The target was an archaeal SCP2 domain-containing protein, possibly one domain of a longer chain. Its site was a largely helical patch, edged by loops and a strand, where leucines and methionines lay among lysines.

Target: MVKYLSTEWAEQAKKKILTELDKAKDLKNMNASLLNVVQNVPPDNKTVYFYFKFVDGNLEELITGSDESIKQKNAEFTITGDYTTFVKISDGTTSSAMALLKGRVKLAGNKMKALTITKPIDTFNACIKKIETEY

Starting nanobody: QVKLEESGGGLVQAGRSLRLSCAASEHLSNLFLMGWFRQAPGKERESVAVINLRGGSTSYADSVKGRFTISRDNAKKTLYLQMNSLKPEDTAVYYCAALSADEGFKTSWGQGTQVTVSS

Backbone model:
């Protein structure tokens, strides 16, 4: 098991994406970047960032951490919410769509682009959900 | 802002079925997500089912998986919730919700429809 949002967790996520997903079939040759802003992360109640970027379905970057440089990567989309909400999404207690619709997370970014990438993002989320994660 | 109106609630015996409808004021193709939520007295509003209107993917709460089905009819601008094998614990006010990208990803809510399941 690896700690949620740790460096080890990020490395497991990269590995699963590279080994389990096809760039064209599963990821639809997606071009997108997304920053998850996870607020109030124990024990220090700091904000932790989870950033990823795909170019033509290839994972270019996937990083986690509190470093300001991650925040400054200018992701096309930002999803912001509390740690407890992100934990529920990650452990399957709720879905990101449910959390977004209920207002537990907030999405910012280009609205028309968001409509085109939902399917490959759903596939990505389903893949990383398989990581054996400690909360 | 999209307006939502739920219908189809009522009193029903456990083990029976109901179908809820949610009429939207605009075409569903203009929406990103739609879903059903419920709130029992003294409890938080909880997620029941969500559909991504662009890809058609669905999500369900564990408590309703296999019993409830979310669907839509684009021509009628209507979202549905088929509720089978109803249990007393399904008793709640059911709300339709929709998320539109046009309004900065802000959720619109219906007024709710009461479902009461008797044993």
């Amino acid at each position: 098991m690896v700690k949620y949002l740790s460096t080890e967790w990020a490395e497991q996520a990269k590995k699963k994406i590279l080994t389990e997903l096809d760039k064209a079939k599963d990821l639809k040759n997606m071009n997108a970047s997304l920053l998850n802003v996870v607020q109030n992360v124990p024990p220090d109640n700091k904000t932790v960032y989870f950033y990823f970027k795909f170019v033509d379905g290839n994972l270019e970057e996937l990083i986690t951490g509190s470093d300001e440089s991650i925040k400054q990567k200018n992701a096309e989309f930002t999803i912001t919410g509390d740690y407890t909400t992100f934990v529920k999404i990650s452990d399957g207690t709720t879905s990101s769509a449910m959390a977004l619709l209920k207002g537990r997370v907030k999405l910012a970014g280009n609205k028309m682009k968001a409509l085109t990438i939902t399917k490959p993002i759903d596939t990505f989320n389903a893949c990383i959900k398989k990581i054996e994660t400690e909360y | 802002q999209v307006k939502l109106e739920e219908s189809g609630g009522g009193l029903v015996q456990a083990g029976r079925s109901l179908r809820l409808s949610c009429a939207a004021s605009e075409h569903l193709s203009n929406l990103f997500l739609m879903g059903w939520f419920r709130q029992a007295p003294g409890k938080e509003r909880e997620s029941v089912a969500v559909i991504n209107l662009r890809g058609g993917s669905t999500s369900y709460a564990d408590s309703v998986k296999g019993r409830f089905t979310i669907s839509r009819d684009n021509a009628k601008k209507t979202l549905y919730l088929q509720m089978n094998s109803l249990k007393p614990e399904d008793t709640a006010v059911y709300y339709c919700a929709a998320l539109s990208a046009d309004e900065g990803f802000k959720t619109s809510w219906g007024q709710g429809t009461q479902v009461t399941v008797s044993s």

Numbering runs sequentially along each chain, without an antibody scheme. All structures and rankings were computed, so effects on binding are predictions rather than measurements. Swapped residues belong to the binder, and the residues they touch belong to the target.

Trial 1 made F32E+A98P+F105L in the starting nanobody, the first working design. Phe32 in CDR1 lay against Leu100, Leu115 and Thr118; in CDR3, Ala98 grazed Leu101 and Phe105 met Leu107, Lys111 and Ala114. The variant ranked far lower, with no reliable pose. A charge among leucines, a rigid proline or the lost ring could each have contributed.

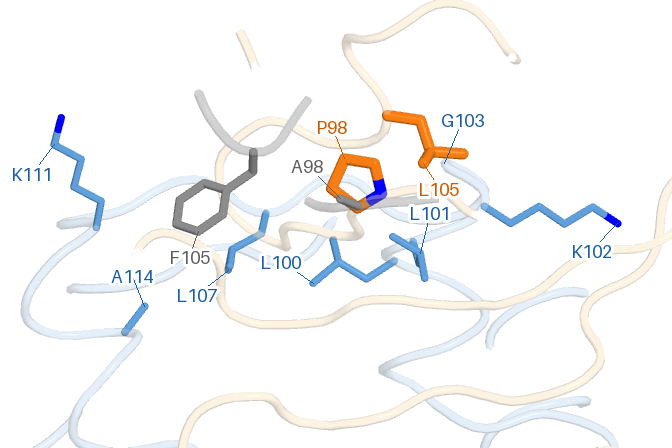
F105L and A98P overlaid on the earlier pose near target Leu101, Leu107 and Lys111, with old side chains gray, new ones orange and target residues blue. Only one of the repeated predictions is pictured each time, with dashes for its possible hydrogen bonds; the text counts only contacts that most of the models share.

Trial 2, A97V+L99P, changed CDR3 residues that rested on the target's Leu101 and Leu100, respectively. It ranked far lower and could not be placed confidently. Proline may have distorted the loop, or valine crowded its base.

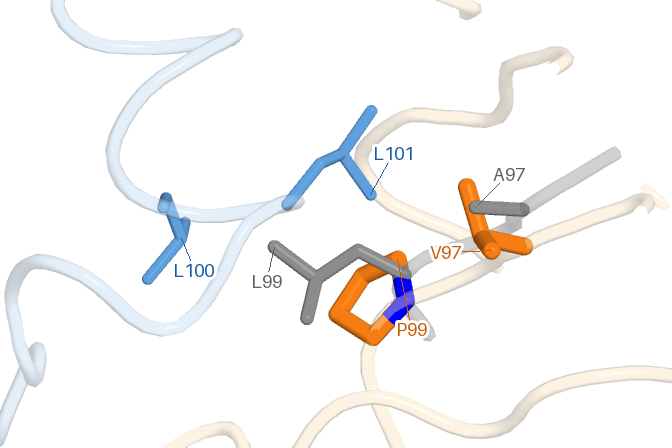
L99P and A97V beside target Leu100 and Leu101.

In trial 3, R54Y+A98F, the outgoing CDR2 arginine lay on Leu115 and the alanine brushed Leu101. The result ranked lower. Tyr54 still met Leu115, while Phe98 hardly reached Leu101, so the contacts offered no clear explanation.

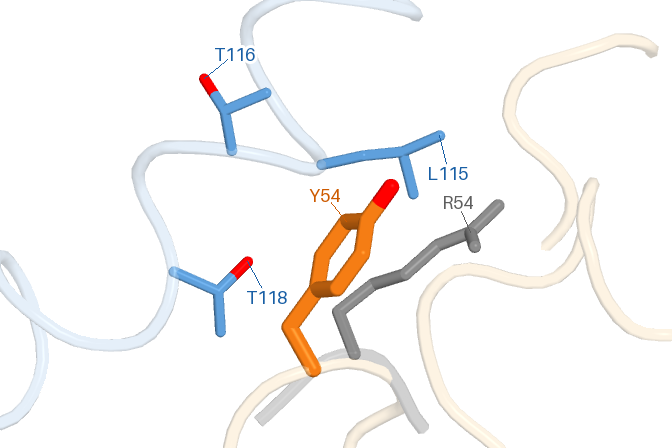
R54Y near target Leu115, Thr116 and Thr118.

Trial 4 tested F32L+S100D. Phe32 touched Leu100, Leu115 and Thr118, whereas Ser100 in CDR3 had no lasting partner. This ranked higher and became the working design. Leu32 traded Leu100 for Ala114, and the binder's Arg54 gained a hydrogen bond to the Leu115 backbone. Asp100 made no steady contact, so a better fit by the smaller leucine was plausible, though not isolated.

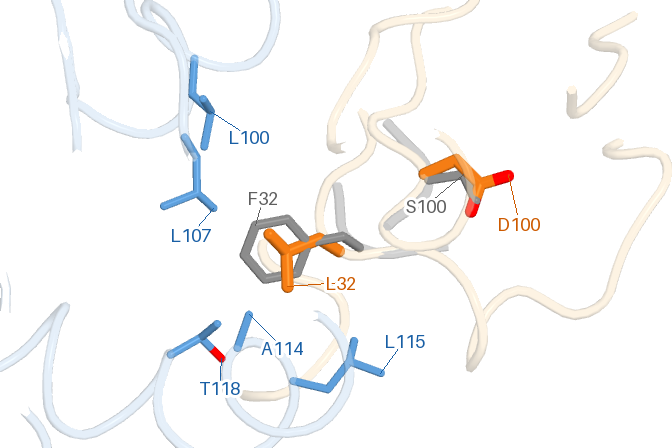
F32L and S100D with target Leu100, Ala114, Leu115 and Thr118.

Trial 5 was L33Y+R54Y+D102Y. Leu33 in CDR1 sat on the target's Ala97 and Leu100, Arg54 lay on Leu115 and bonded to its backbone, and Asp102 in CDR3 formed a salt bridge with Lys111. The variant ranked higher, and all three swaps were kept. Tyr33 additionally reached Leu101 and hydrogen-bonded to Asp122, Tyr54 stayed on Leu115, and Tyr102 covered Lys111, Met112 and Leu115. Broader nonpolar contact probably outweighed the lost polar bonds.

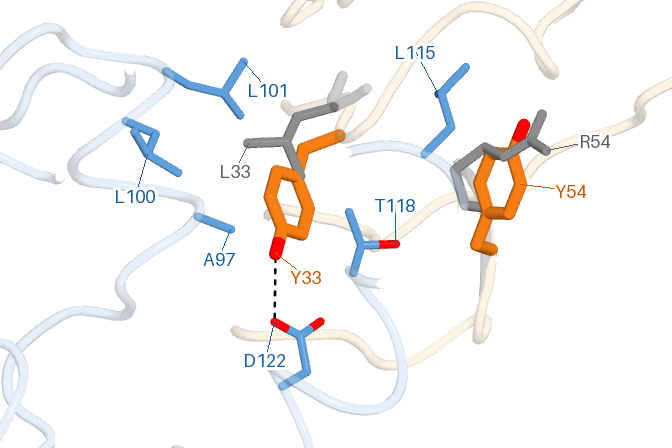
L33Y and R54Y among target Ala97, Leu100, Leu101, Leu115 and Asp122.

Trial 6, S59F+L99E, replaced a CDR2 serine that skimmed Ser95 and Met98 and a leucine resting on Leu100. The ranking fell far lower. Phe59 spread over Thr93, Thr94, Ser95 and Met98, Glu99 remained on Leu100, and the binder's Tyr33 lost Asp122. Pressing a charge against leucine may have been costly, as may the ring's bulk.

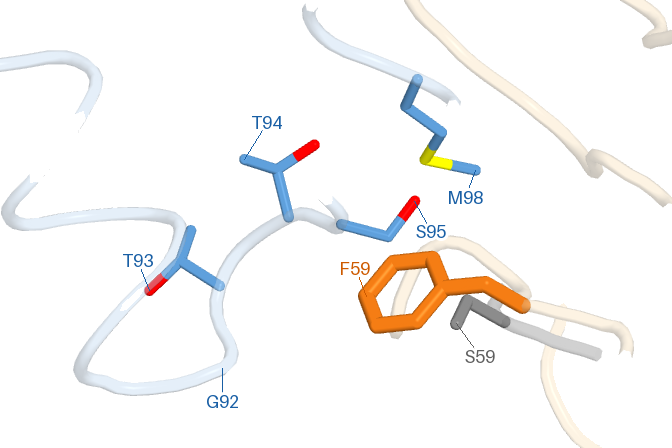
S59F near target Thr93, Thr94, Ser95 and Met98.

Trial 7 brought G55T+A101R. Gly55 in CDR2 scarcely met Lys119, and Ala101 in CDR3 touched Leu115. Ranking higher, this became the working design. Thr55 only brushed Thr118, but Arg101 lay along Lys111 and Leu115 and hydrogen-bonded to the Lys111 backbone. Arginine's long stem and polar tip likely suited this spot, even though the binder's Tyr33 and Asn52 lost their bonds to Asp122.

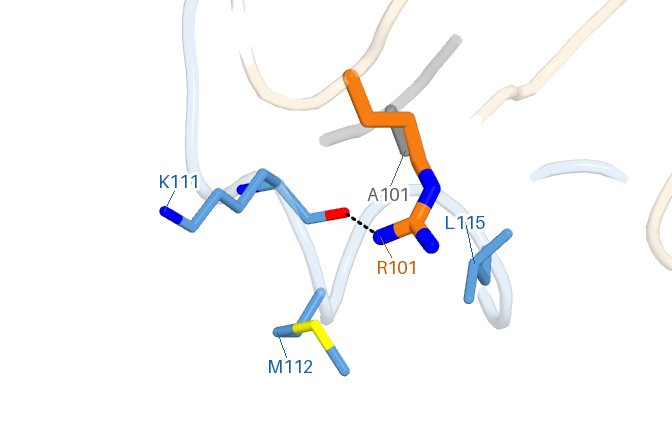
A101R beside target Lys111, Met112 and Leu115.

Trial 8, V50I+R101Y, changed a CDR2 valine lying on Met98 and Leu101, along with the arginine holding Lys111 and Leu115. It ranked lower. Ile50 added the target's Ala97, while Tyr101 kept Lys111 but lost Leu115 and the backbone bond, perhaps the greater cost.

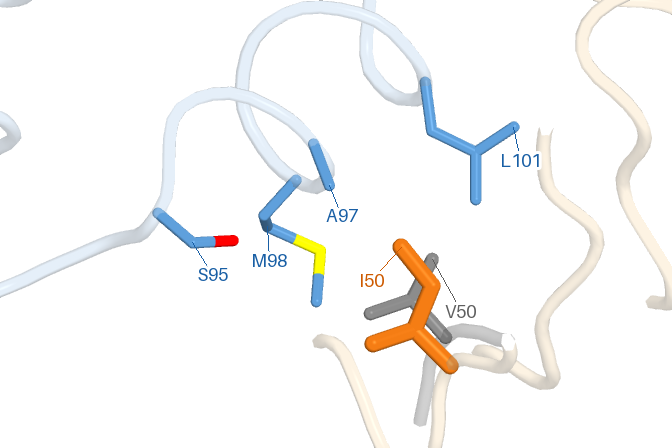
V50I with target Ala97, Met98 and Leu101.

Trial 9 restored two starting residues with Y33L+Y102D. Tyr33 touched the target's Ala97, Leu100 and Leu101, and Tyr102 lay on Lys111. This variant ranked far lower. Leu33 kept the same partners, but Asp102 barely reached Lys111, and the binder's Arg101 lost its backbone bond. One or both rings may have steadied neighbouring contacts.

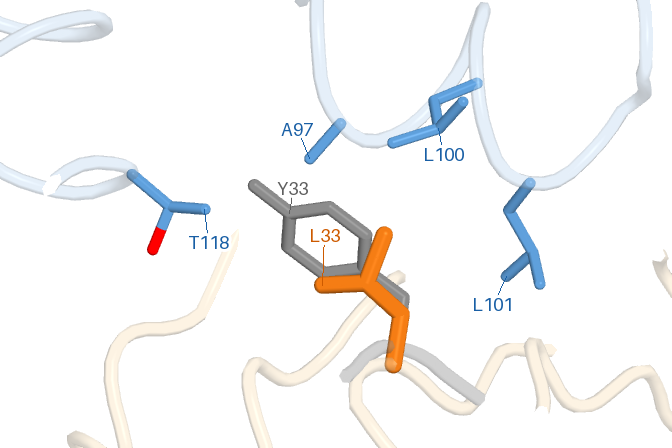
Y33L near target Ala97, Leu100, Leu101 and Thr118.

In trial 10, N52Y+Y54V, the CDR2 asparagine had hydrogen-bonded to Thr118 and the tyrosine had rested on Leu115. The pair ranked far lower and yielded no dependable pose. A ring at 52 may have been too large, or valine at 54 too short.

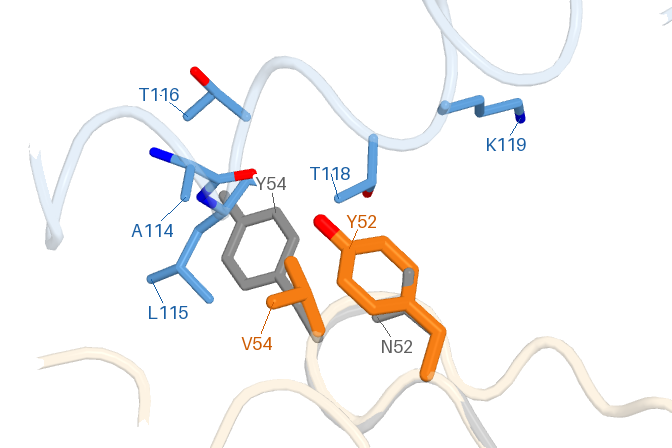
N52Y and Y54V overlaid on the earlier pose near target Leu115, Thr116 and Thr118.

Trial 11 made G35N+F105V. Gly35 in CDR1 just reached Leu101, while Phe105 spanned Leu107, Ala108, Gly109, Lys111 and Ala114. It ranked far lower, and its placement was uncertain. Valine probably could not cover that stretch, and asparagine may have crowded Leu101.

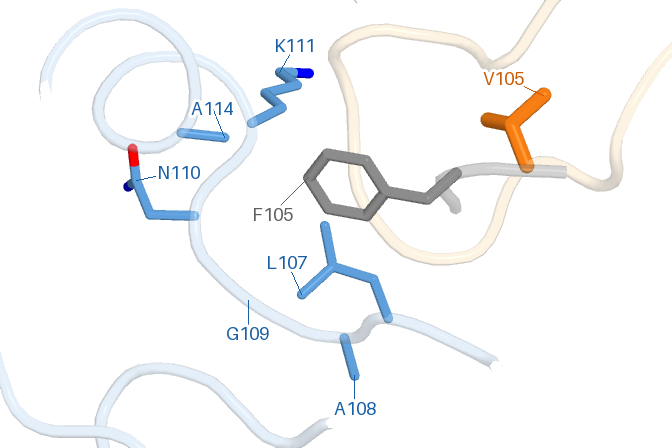
F105V overlaid on the earlier pose beside target Leu107, Ala108, Gly109, Lys111 and Ala114.

Trial 12, V50I+R101A, again altered the valine on Met98 and Leu101 and the arginine on Lys111 and Leu115. The outcome was a far lower rank. Ile50 added the target's Ala97, but Ala101 only grazed arginine's former partners, and the framework's Arg45 lost its backbone bond to target Lys102. Since trial 8 shared Ile50 and fell less, a large side chain at 101 appeared preferable to alanine.

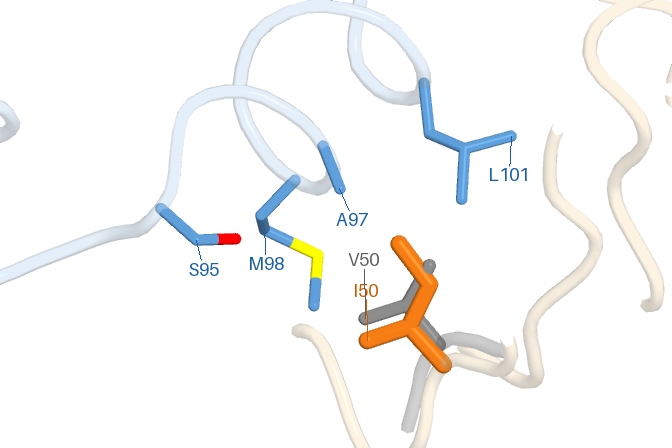
V50I near target Ser95, Ala97, Met98 and Leu101.

Trial 13 combined Y33V+G35R+A98E. Tyr33 covered the target's Ala97, Leu100 and Leu101, and both Gly35 and Ala98 lightly touched Leu101. Ranked far lower, the variant had no trustworthy pose. Long charged side chains near Leu101, or the missing ring, could have been responsible.

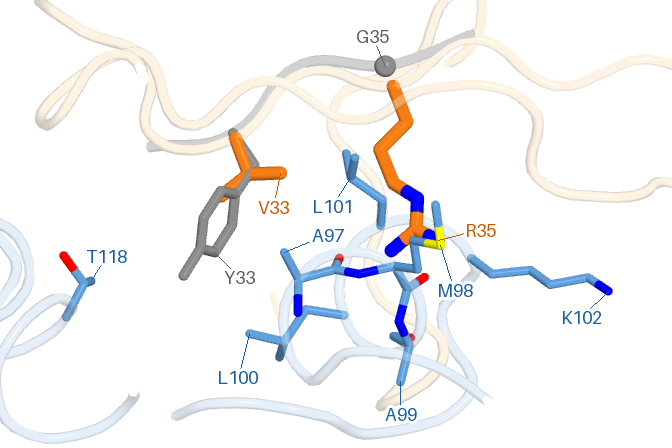
Y33V and G35R overlaid on the earlier pose near target Ala97, Leu100 and Leu101.

Trial 14 tried S59T+E103S. Ser59 skimmed Ser95 and Met98, and Glu103 in CDR3 had no steady partner. It ranked higher and took over as the working design. Thr59 settled against Met98, Ser103 stayed free, and the binder's Phe105 lost Ala108 and Gly109. Threonine's extra methyl may have suited methionine, though removing the glutamate could also have mattered.

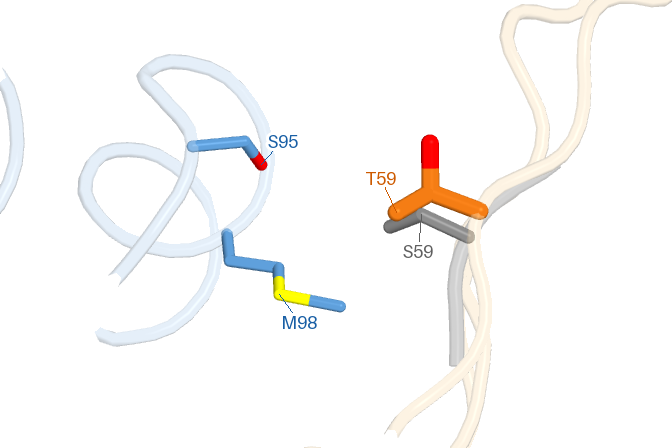
S59T beside target Ser95 and Met98.

Trial 15, Y33L+R101A, removed the tyrosine on the target's Ala97 and Leu101 and the arginine gripping Lys111 and Leu115. This ranked far lower. Leu33 met Ala97 and Leu100, Ala101 hardly touched Lys111, and the binder's Tyr102 slipped off that lysine. Shrinking both side chains probably loosened the interface.

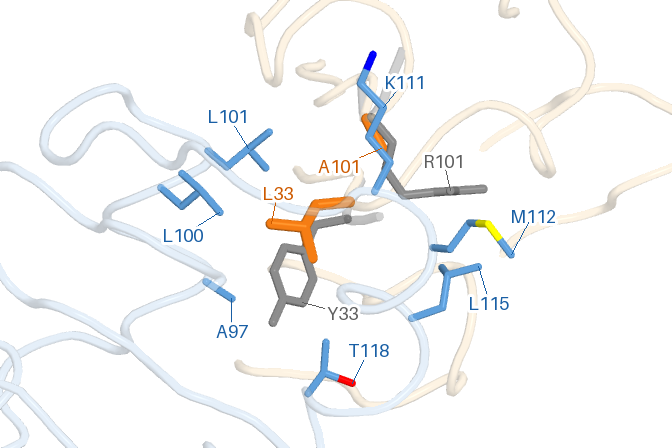
Y33L and R101A with target Ala97, Leu100, Leu101, Lys111 and Leu115.

Trial 16 was L32Y+R101A+Y102S. Leu32 lay on Ala114, Leu115 and Thr118, Arg101 held Lys111 and Leu115, and Tyr102 rested on Lys111. The design ranked far lower. Tyr32 added hydrogen bonds to Thr118 and the Ala114 backbone, but the binder's Asn52 lost its own to Thr118. Ala101 retained only packing on Lys111, which Ser102 merely brushed. The new bonds apparently could not offset these losses.

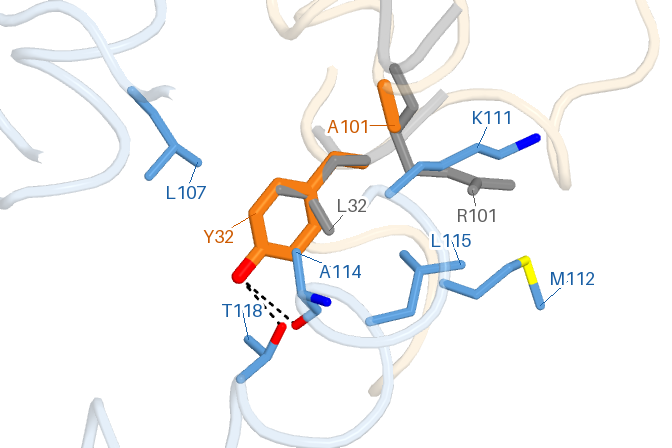
L32Y and R101A near target Lys111, Ala114, Leu115 and Thr118.

The best design came from trial 14 and carried F32L+L33Y+R54Y+G55T+S59T+S100D+A101R+D102Y+E103S. It ranked far higher than the start, with a confidently predicted interface.

Final nanobody: QVKLEESGGGLVQAGRSLRLSCAASEHLSNLLYMGWFRQAPGKERESVAVINLYTGSTTYADSVKGRFTISRDNAKKTLYLQMNSLKPEDTAVYYCAALDRYSGFKTSWGQGTQVTVSS

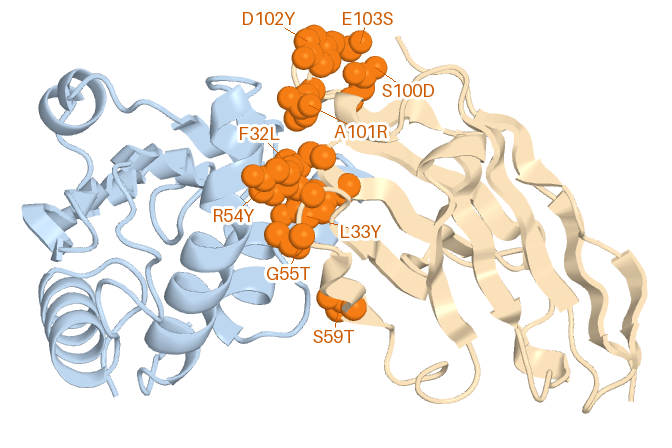
The final complex, with the target pale blue, the binder pale orange and side chains that differ from the start as orange spheres.

For this target, the predictions favored nonpolar cover with a few well-placed hydrogen bonds. Around the target's Ala97, Met98, Leu100 and Leu101, that meant the binder's Tyr33, Val50, Leu99 and a modest Thr59. Framework Phe37, Arg45, Ser47 and Trp109 extended the contact across target Met98, Leu101 and Lys102, while binder Thr107 bonded to the backbone there. Around the target's Lys111, Ala114, Leu115 and Thr118, the predictions favored aliphatic Leu32, small polar Asn52, aromatic Tyr54, Tyr102 and Phe105, and a long Arg101 able to reach the target backbone.

They disfavored variants that put charges against the Leu100 and Leu101 patch, placed prolines early in CDR3, enlarged binder positions 35, 52 or 98, or shrank 33, 101, 102 or 105. Every trial combined swaps, so these preferences remain inferences about individual positions.